# Substitutions in an antibody Fv against a methyltransferase domain protein

The target was a methyltransferase domain protein from Thomasclavelia, or possibly one domain of it.

Target sequence: MLFIEYTYNQFCPNAKILDIGCGDGTIWLNNQNKISNNISITLADISLKMLEECQNNTQHLPQIKTIEEADCYYLPYLDKSFDVVIANHVFMYFDDLPKALQEINRILKDDGIL

Starting Fv, with heavy (HC) and light (LC) chains each numbered sequentially: VH: DVQLQESGPSLVKPSQTLSLTCSVTGDPITLSTWSWIRKFPGNRLEYMGFVNGEGETYYNPSLKSRISITRDTSKNQYYLDLNSVTTEDTATYYCANLHRGYWGQGTLVTVSA VL: DIVLTQSPATLSVTPGNSVSLSCRASQSVDKILHWYQQKSHESPRLLIKYATTLESGIPSRFSGSGSGTDFTLSINSVETEDFGMYFCQQRYSHPDTFGGGTKLEIK

Here is the predicted structure of the unmutated complex.
Amino acid sequence: MLFIEYTYNQFCPNAKILDIGCGDGTIWLNNQNKISNNISITLADISLKMLEECQNNTQHLPQIKTIEEADCYYLPYLDKSFDVVIANHVFMYFDDLPKALQEINRILKDDGIL
Amino acid sequence: DVQLQESGPSLVKPSQTLSLTCSVTGDPITLSTWSWIRKFPGNRLEYMGFVNGEGETYYNPSLKSRISITRDTSKNQYYLDLNSVTTEDTATYYCANLHRGYWGQGTLVTVSA
Amino acid sequence: DIVLTQSPATLSVTPGNSVSLSCRASQSVDKILHWYQQKSHESPRLLIKYATTLESGIPSRFSGSGSGTDFTLSINSVETEDFGMYFCQQRYSHPDTFGGGTKLEIK
């Protein structure tokens, strides 16, 4: 919640955001009025079933650019491609937390925020 | 049930472009990351590259100047183009979703004069 | 690129016996190592993800162990359908790399 409000109040034009472990996307749906109009959001989860629900819940939101399956130990994104990575409540599920953090650090821009 | 099927020519002449199609059924290709892998004679496997759900591509540096991976989301297909082939590009080519462990049956492409 | 060295190149076994296949990485890949089986004229079949996690539908006689640079695929009580090629794959560092394979054949 606090993160979405910061994004709404931030003047970071065209920020690219990745939500790892997005689940059914409820956080974005429930806060849709607070989402800045000029950001791009990628929603990722390991569970395709959750992503189907996520698509149903969030596909009407223009800020949500991509919803896709992704593995936290092998993120299918280029180096330094995201301004913000969100990983709410997912770290307890990582068997290899150092590798997951290494991948997140790889895809974050040098001044990016986790 | 996701299924992948490679298609394309089985014979390509040196210096030409090798072009293959992967047809995906079961899930939209926009929801995942899709790869090309090849197996040379002698069982050596080489990872070639991927296209992700955003449409971004990664290419193995060993192939970067010659490889292109594209997709057509309306046909649920993705493609491999390998330029300027030589006989050393003779291999069985696989399309795959490595996250889920699904591979196509493979297609042998022979590069010969 | 991270080199994966599989040994032995060929392993002959009588059905009913147990075997272990080795995969060694040129540098640490943590646990980001996967095992595949490939029989003649078939596509690779994923057996184990992340060194130790058995994929759904794979018989429990298969198991994996190791981390870092040394990994083992074990098959307890080999069955006739288990003969074929076995490959390891790392996805720790781009590009992905594969081992040269171990051929499991009937003694």

All structures and binding effects were computer predictions, not measurements.

## Trial 1: HC H99Y

The binder with HC H99Y was predicted to outbind the starting design and became the running best. In CDR-H3, histidine had rested against target Ile46, Glu69 and Asp71. Tyrosine gave up Ile46 but added target Ala70, Tyr74 and Pro76, and hydrogen-bonded to the Tyr74 backbone. Its larger, hydroxyl-tipped ring probably spanned this loop better.

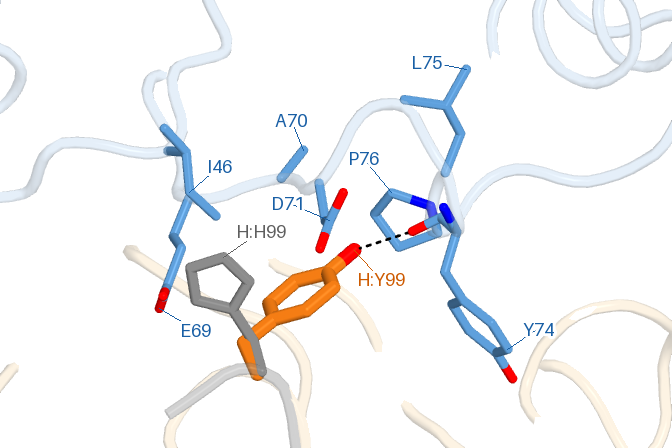
HC H99Y near target Glu69, Asp71 and Tyr74, with the old side chain gray, the new one orange and target residues blue. Dashes in these pictures mark polar contacts in a single prediction; the text counts only contacts that most of the models share.

## Trial 2: LC H94R

The computed outcome for LC H94R, against the running best, was a gain, and it was kept. The CDR-L3 histidine had hydrogen-bonded to target Tyr74. Arginine still touched that residue but bonded instead to the backbone of target Leu75 and formed a salt bridge with Glu103. Its longer reach apparently outweighed the nearby positive charge of target Arg106.

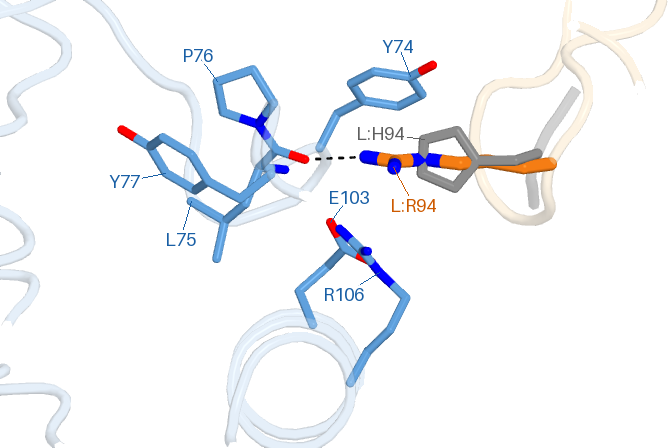
LC H94R with target Tyr74, Leu75, Glu103 and Arg106.

## Trial 3: HC E54I

In the model, HC E54I left the binder about as sticky as the running best, and it was not adopted. The CDR-H2 glutamate had paired with target Lys16 and hydrogen-bonded to Thr42 and Thr66, but sat near the like-charged Glu68. Isoleucine simply lay against target Thr66 and Tyr77. Nonpolar contact and relief from repulsion may have balanced the lost polar bonds.

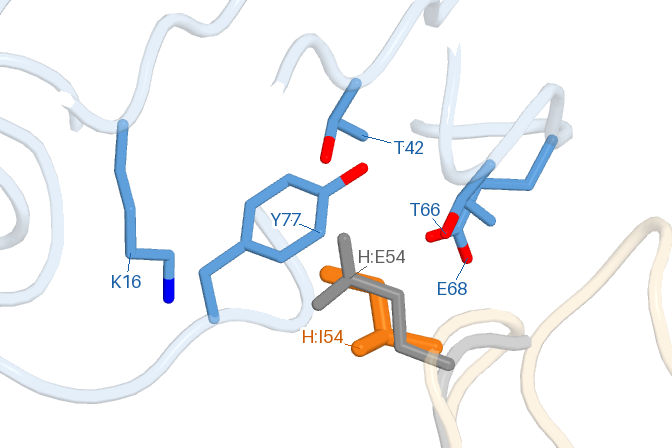
HC E54I with target Lys16, Thr66, Glu68 and Tyr77.

## Trial 4: HC Y99K/LC R91M

HC Y99K/LC R91M pushed predicted binding far downward and was discarded. Lysine stayed against target Glu69, Ala70 and Asp71 but lost both the packing and the backbone bond at Tyr74. In CDR-L3, methionine touched target Tyr74 without arginine's hydrogen bond. Both substitutions loosened the hold on one residue, so neither could take the blame alone.

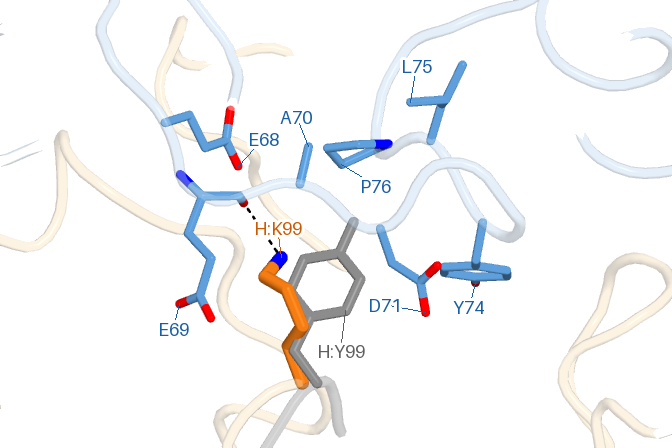
HC Y99K with target Glu69, Asp71 and Tyr74.

## Trial 5: HC L31R/LC D96Y

The binder with HC L31R/LC D96Y was predicted to outbind the running best, and both substitutions were carried forward. The CDR-H1 leucine had offered only a backbone bond to target Glu69. Arginine preserved it, leaned on target Leu51, and hydrogen-bonded to Gln55 and the Ile67 backbone. LC position 96, in CDR-L3, only grazed target Tyr74 before and after.

The contacts pointed toward HC Arg31, although it was not tested alone. LC Arg94 meanwhile lost its salt bridge to target Glu103, suggesting that this pairing was dispensable.

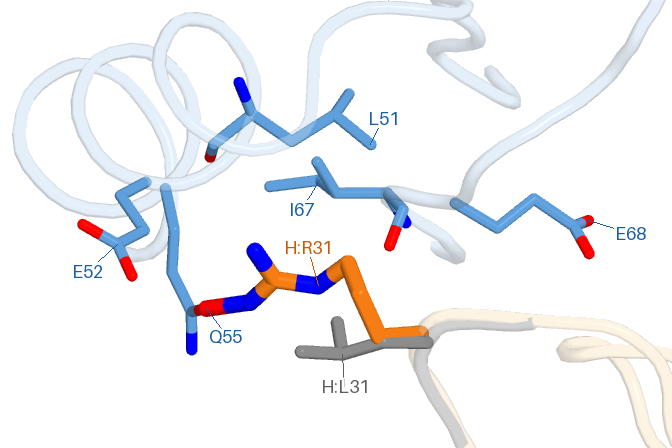
HC L31R with target Leu51, Gln55 and Ile67.

## Trial 6: HC E54P/LC I32S

The modelled outcome for HC E54P/LC I32S was a large loss, so the running best stood. Proline touched target Thr66 but lacked glutamate's bonds to Lys16 and Thr42. In CDR-L1, isoleucine had covered target Tyr73, Tyr74 and Lys99, whereas serine scarcely reached Lys99. Since HC Glu54 had been replaceable in trial 3, proline's backbone constraint or the lost LC packing seemed likelier causes than the missing bonds.

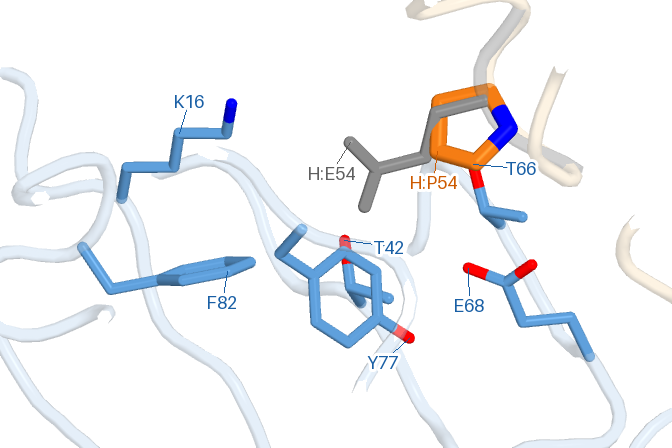
HC E54P with target Lys16, Thr42 and Thr66.

## Trial 7: HC R31Y/LC D30K

HC R31Y/LC D30K rendered the binder far less sticky in the prediction and was dropped. The variant could not be placed reliably, leaving its contacts unknown. Tyrosine may have disrupted arginine's bonds to target Gln55 and Ile67, but the CDR-L1 charge reversal beside target Asp96 could also have contributed.

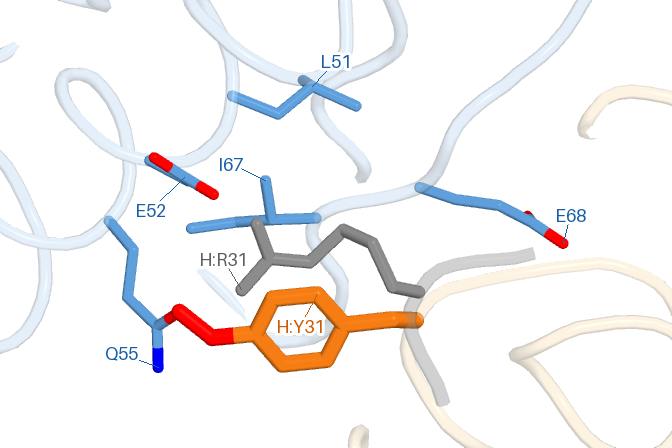
HC R31Y with target Leu51, Gln55 and Ile67.

## Trial 8: HC N52H/LC R94Y

HC N52H/LC R94Y drove computed binding sharply downward and was not kept. The CDR-H2 asparagine had hydrogen-bonded to the backbone of target Pro76, and the arginine to those of Leu75 and Tyr77. Such bonds need precise geometry that rings might not reproduce, though no dependable structure emerged to check this.

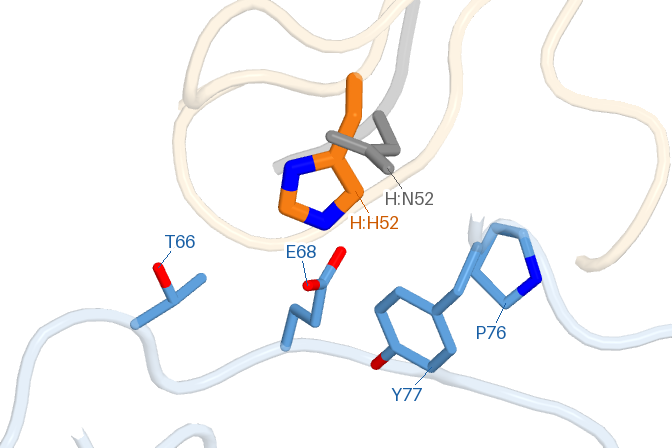
HC N52H, laid onto the earlier design's pose, with target Pro76 and Tyr77.

## Trial 9: HC E54A/Y99V

The binder with HC E54A/Y99V was expected to underperform the running best and was set aside. Alanine retained only the contact with target Thr66. Valine reached only target Glu69, abandoning Ala70, Asp71 and Tyr74, and HC Arg31 also lost some of its grip. The shorter side chains probably left too much of the surface unengaged.

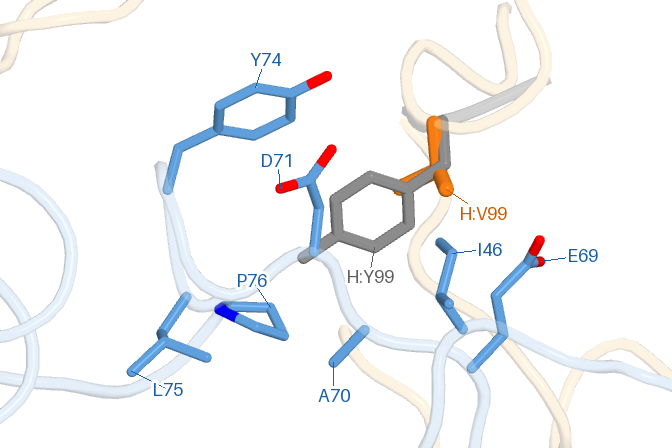
HC Y99V with target Glu69, Asp71 and Tyr74.

## Trial 10: HC Y99E

The predicted outcome for HC Y99E was a loss relative to the running best, so tyrosine stayed. Glutamate touched only target Glu69 and lacked the backbone bonds to Asp71 and Tyr74. This lone substitution confirmed that the position mattered in the model. A carboxylate was probably a poor replacement for a ring in such acidic surroundings.

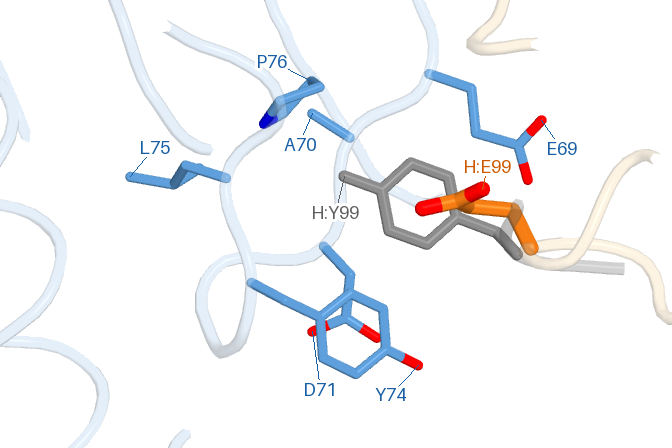
HC Y99E with target Glu69, Asp71 and Tyr74.

## Trial 11: HC L98D/LC D30K

As modelled, HC L98D/LC D30K made the binder less sticky, and neither substitution was retained. The CDR-H3 leucine had nestled against target Tyr74, while aspartate found no lasting contact. LC Lys30 removed a like-charge pairing with target Asp96 but only brushed that residue and Pro98. Any electrostatic relief apparently failed to repay the lost packing.

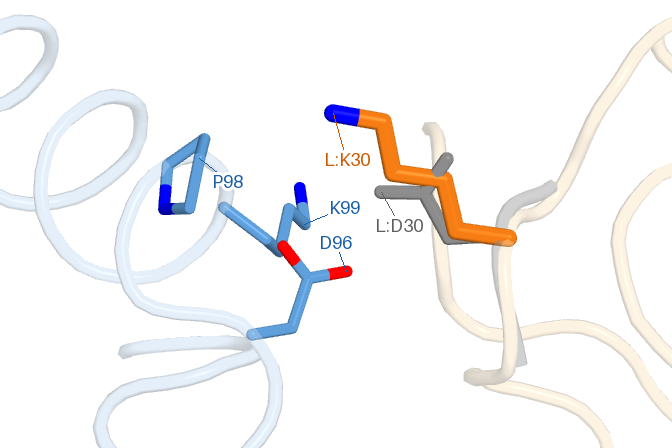
LC D30K with target Asp96, Pro98 and Lys99.

## Trial 12: HC E54L/HC Y99H/LC Y96D

HC E54L/HC Y99H/LC Y96D moved predicted binding downward, leaving the running best unchanged. Leucine lay against target Thr66 and Tyr77, as isoleucine had in trial 3, and LC Asp96 hydrogen-bonded to target Tyr74. Histidine bonded to target Glu69 but surrendered the Tyr74 packing and the backbone bonds to Asp71 and Tyr74. Given trial 1, that reversion was the most plausible cause.

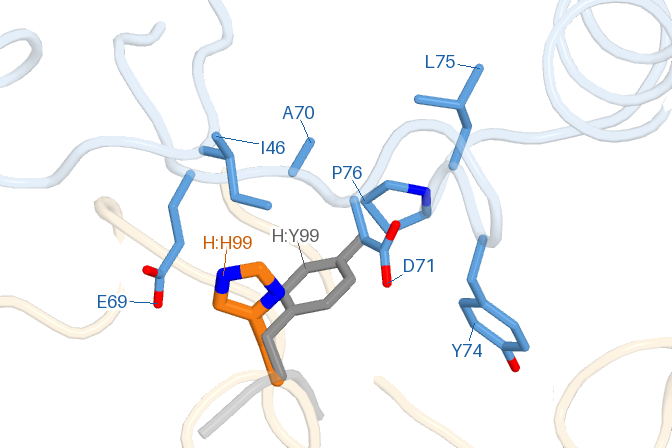
HC Y99H with target Ile46, Glu69, Asp71 and Tyr74.

## Trial 13: HC E54I/HC N97T/LC R91V

The binder with HC E54I/HC N97T/LC R91V was computed to outbind the running best and replaced it. Isoleucine traded glutamate's charged interactions for packing against target Thr42, Thr66 and Tyr77, and its backbone bonded to Glu68. In CDR-H3, threonine lost asparagine's faint contact with target Glu69, while LC Val91 touched target Tyr74 as arginine had.

HC E54I alone had been neutral in an earlier background, so the gain may have depended on its companions or on the substitutions from trial 5. The contacts did not settle which.

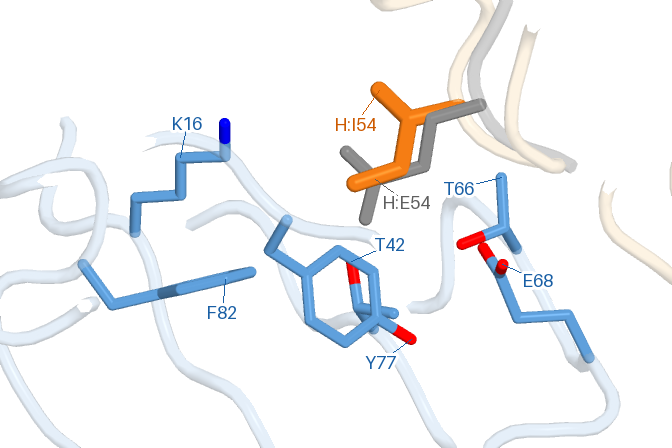
HC E54I with target Thr42, Thr66, Glu68 and Tyr77.

## Trial 14: HC Y99Q

Against the new running best, the computed outcome for HC Y99Q was a loss, and it was rejected. Glutamine preserved the backbone bonds to target Asp71 and Tyr74 and the contacts with Glu69, Ala70 and Asp71, but no longer packed against Tyr74. This unusually clean comparison suggested that the aromatic ring contributed something hydrogen bonds alone could not.

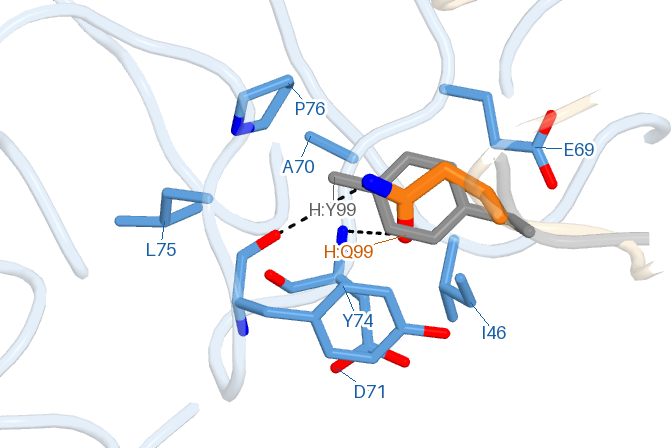
HC Y99Q with target Ala70, Asp71 and Tyr74.

## Trial 15: HC N52Y/I54F/L98I

HC N52Y/I54F/L98I was predicted to leave the binder far less sticky and went no further. Previously, asparagine had engaged target Pro76, isoleucine had fitted against Thr42, Thr66 and Tyr77, and leucine had met Tyr74. The new rings may have crowded CDR-H2, but without a trustworthy pose this remained conjecture.

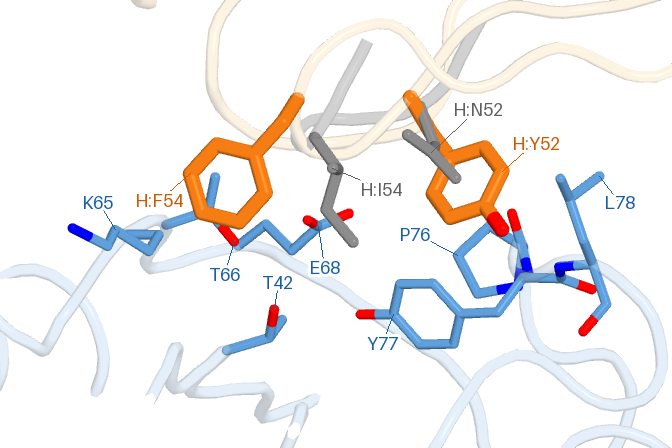
HC N52Y/I54F, laid onto the earlier design's pose, with target Thr66, Pro76 and Tyr77.

## Trial 16: HC E56V

HC E56V sent modelled binding steeply downward, so glutamate was retained. This CDR-H2 residue had formed a salt bridge with target Lys16 and rested on Leu78, whereas the valine variant had no reliable placement. With HC Glu54 gone, HC Glu56 had taken over as that lysine's partner, which may explain why it was costlier to remove.

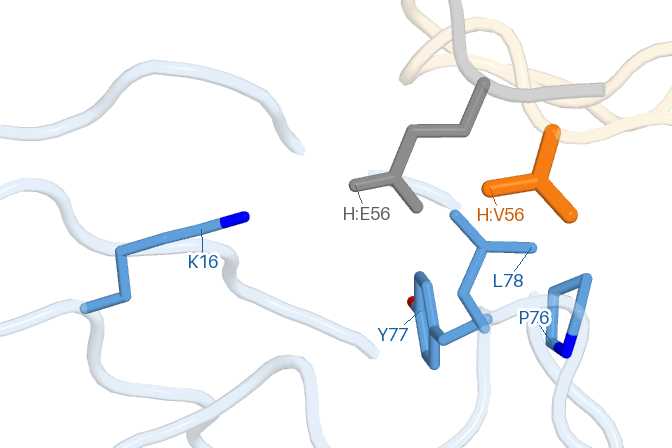
HC E56V with target Lys16 and Leu78.

## Trial 17: HC G53E/HC T57W/LC Y50W

The binder with HC G53E/HC T57W/LC Y50W was predicted to fall far short of the running best and was discarded. In CDR-H2, the glycine backbone had bonded to target Glu68, and threonine had skimmed Leu78. The CDR-L2 tyrosine had bonded to target Asp71 and touched Tyr73 and Tyr74. Repulsion from Glu68 or tryptophan's bulk could have been responsible, but the structure was too uncertain to tell.

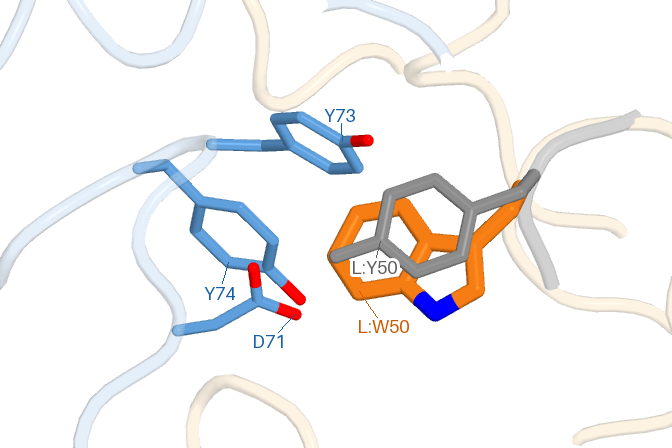
LC Y50W, laid onto the earlier design's pose, with target Asp71, Tyr73 and Tyr74.

## The final design and what the target favored

The overall best came from trial 13 and was predicted to bind far better than the start, with a confidently modelled interface. It carried HC L31R/E54I/N97T/H99Y and LC R91V/H94R/D96Y.

Final sequence: VH: DVQLQESGPSLVKPSQTLSLTCSVTGDPITRSTWSWIRKFPGNRLEYMGFVNGIGETYYNPSLKSRISITRDTSKNQYYLDLNSVTTEDTATYYCATLYRGYWGQGTLVTVSA VL: DIVLTQSPATLSVTPGNSVSLSCRASQSVDKILHWYQQKSHESPRLLIKYATTLESGIPSRFSGSGSGTDFTLSINSVETEDFGMYFCQQVYSRPYTFGGGTKLEIK

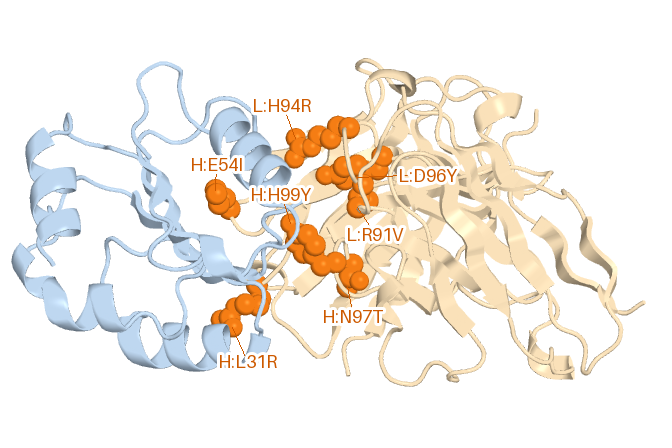
The final complex, with the target pale blue, the binder pale orange and side chains that differ from the start as orange spheres.

The predictions favored a binder that gripped the target from Glu68 to Leu78 through close packing and hydrogen bonds to its backbone. The clearest preference was for tyrosine at HC 99, which supplied both. HC Leu98 and LC Ile32, Tyr50 and Val91 added nonpolar or aromatic surface around target Tyr73 and Tyr74.

Long hydrogen-bond donors were favored on either side: arginine at LC 94 for the backbone of target Leu75 and Tyr77 and, less certainly, at HC 31 for target Gln55 and Ile67. HC 56 favored an acid facing target Lys16, while HC 54 accepted glutamate or isoleucine. HC Arg100 paired with target Glu69 but was never varied.

The predictions argued most directly against replacing HC Tyr99 or removing the acid at HC 56. On the weaker evidence of combined substitutions, they also favored avoiding bulky residues or proline at HC 52 to 54, and small polar or charged residues at LC 32 and HC 98.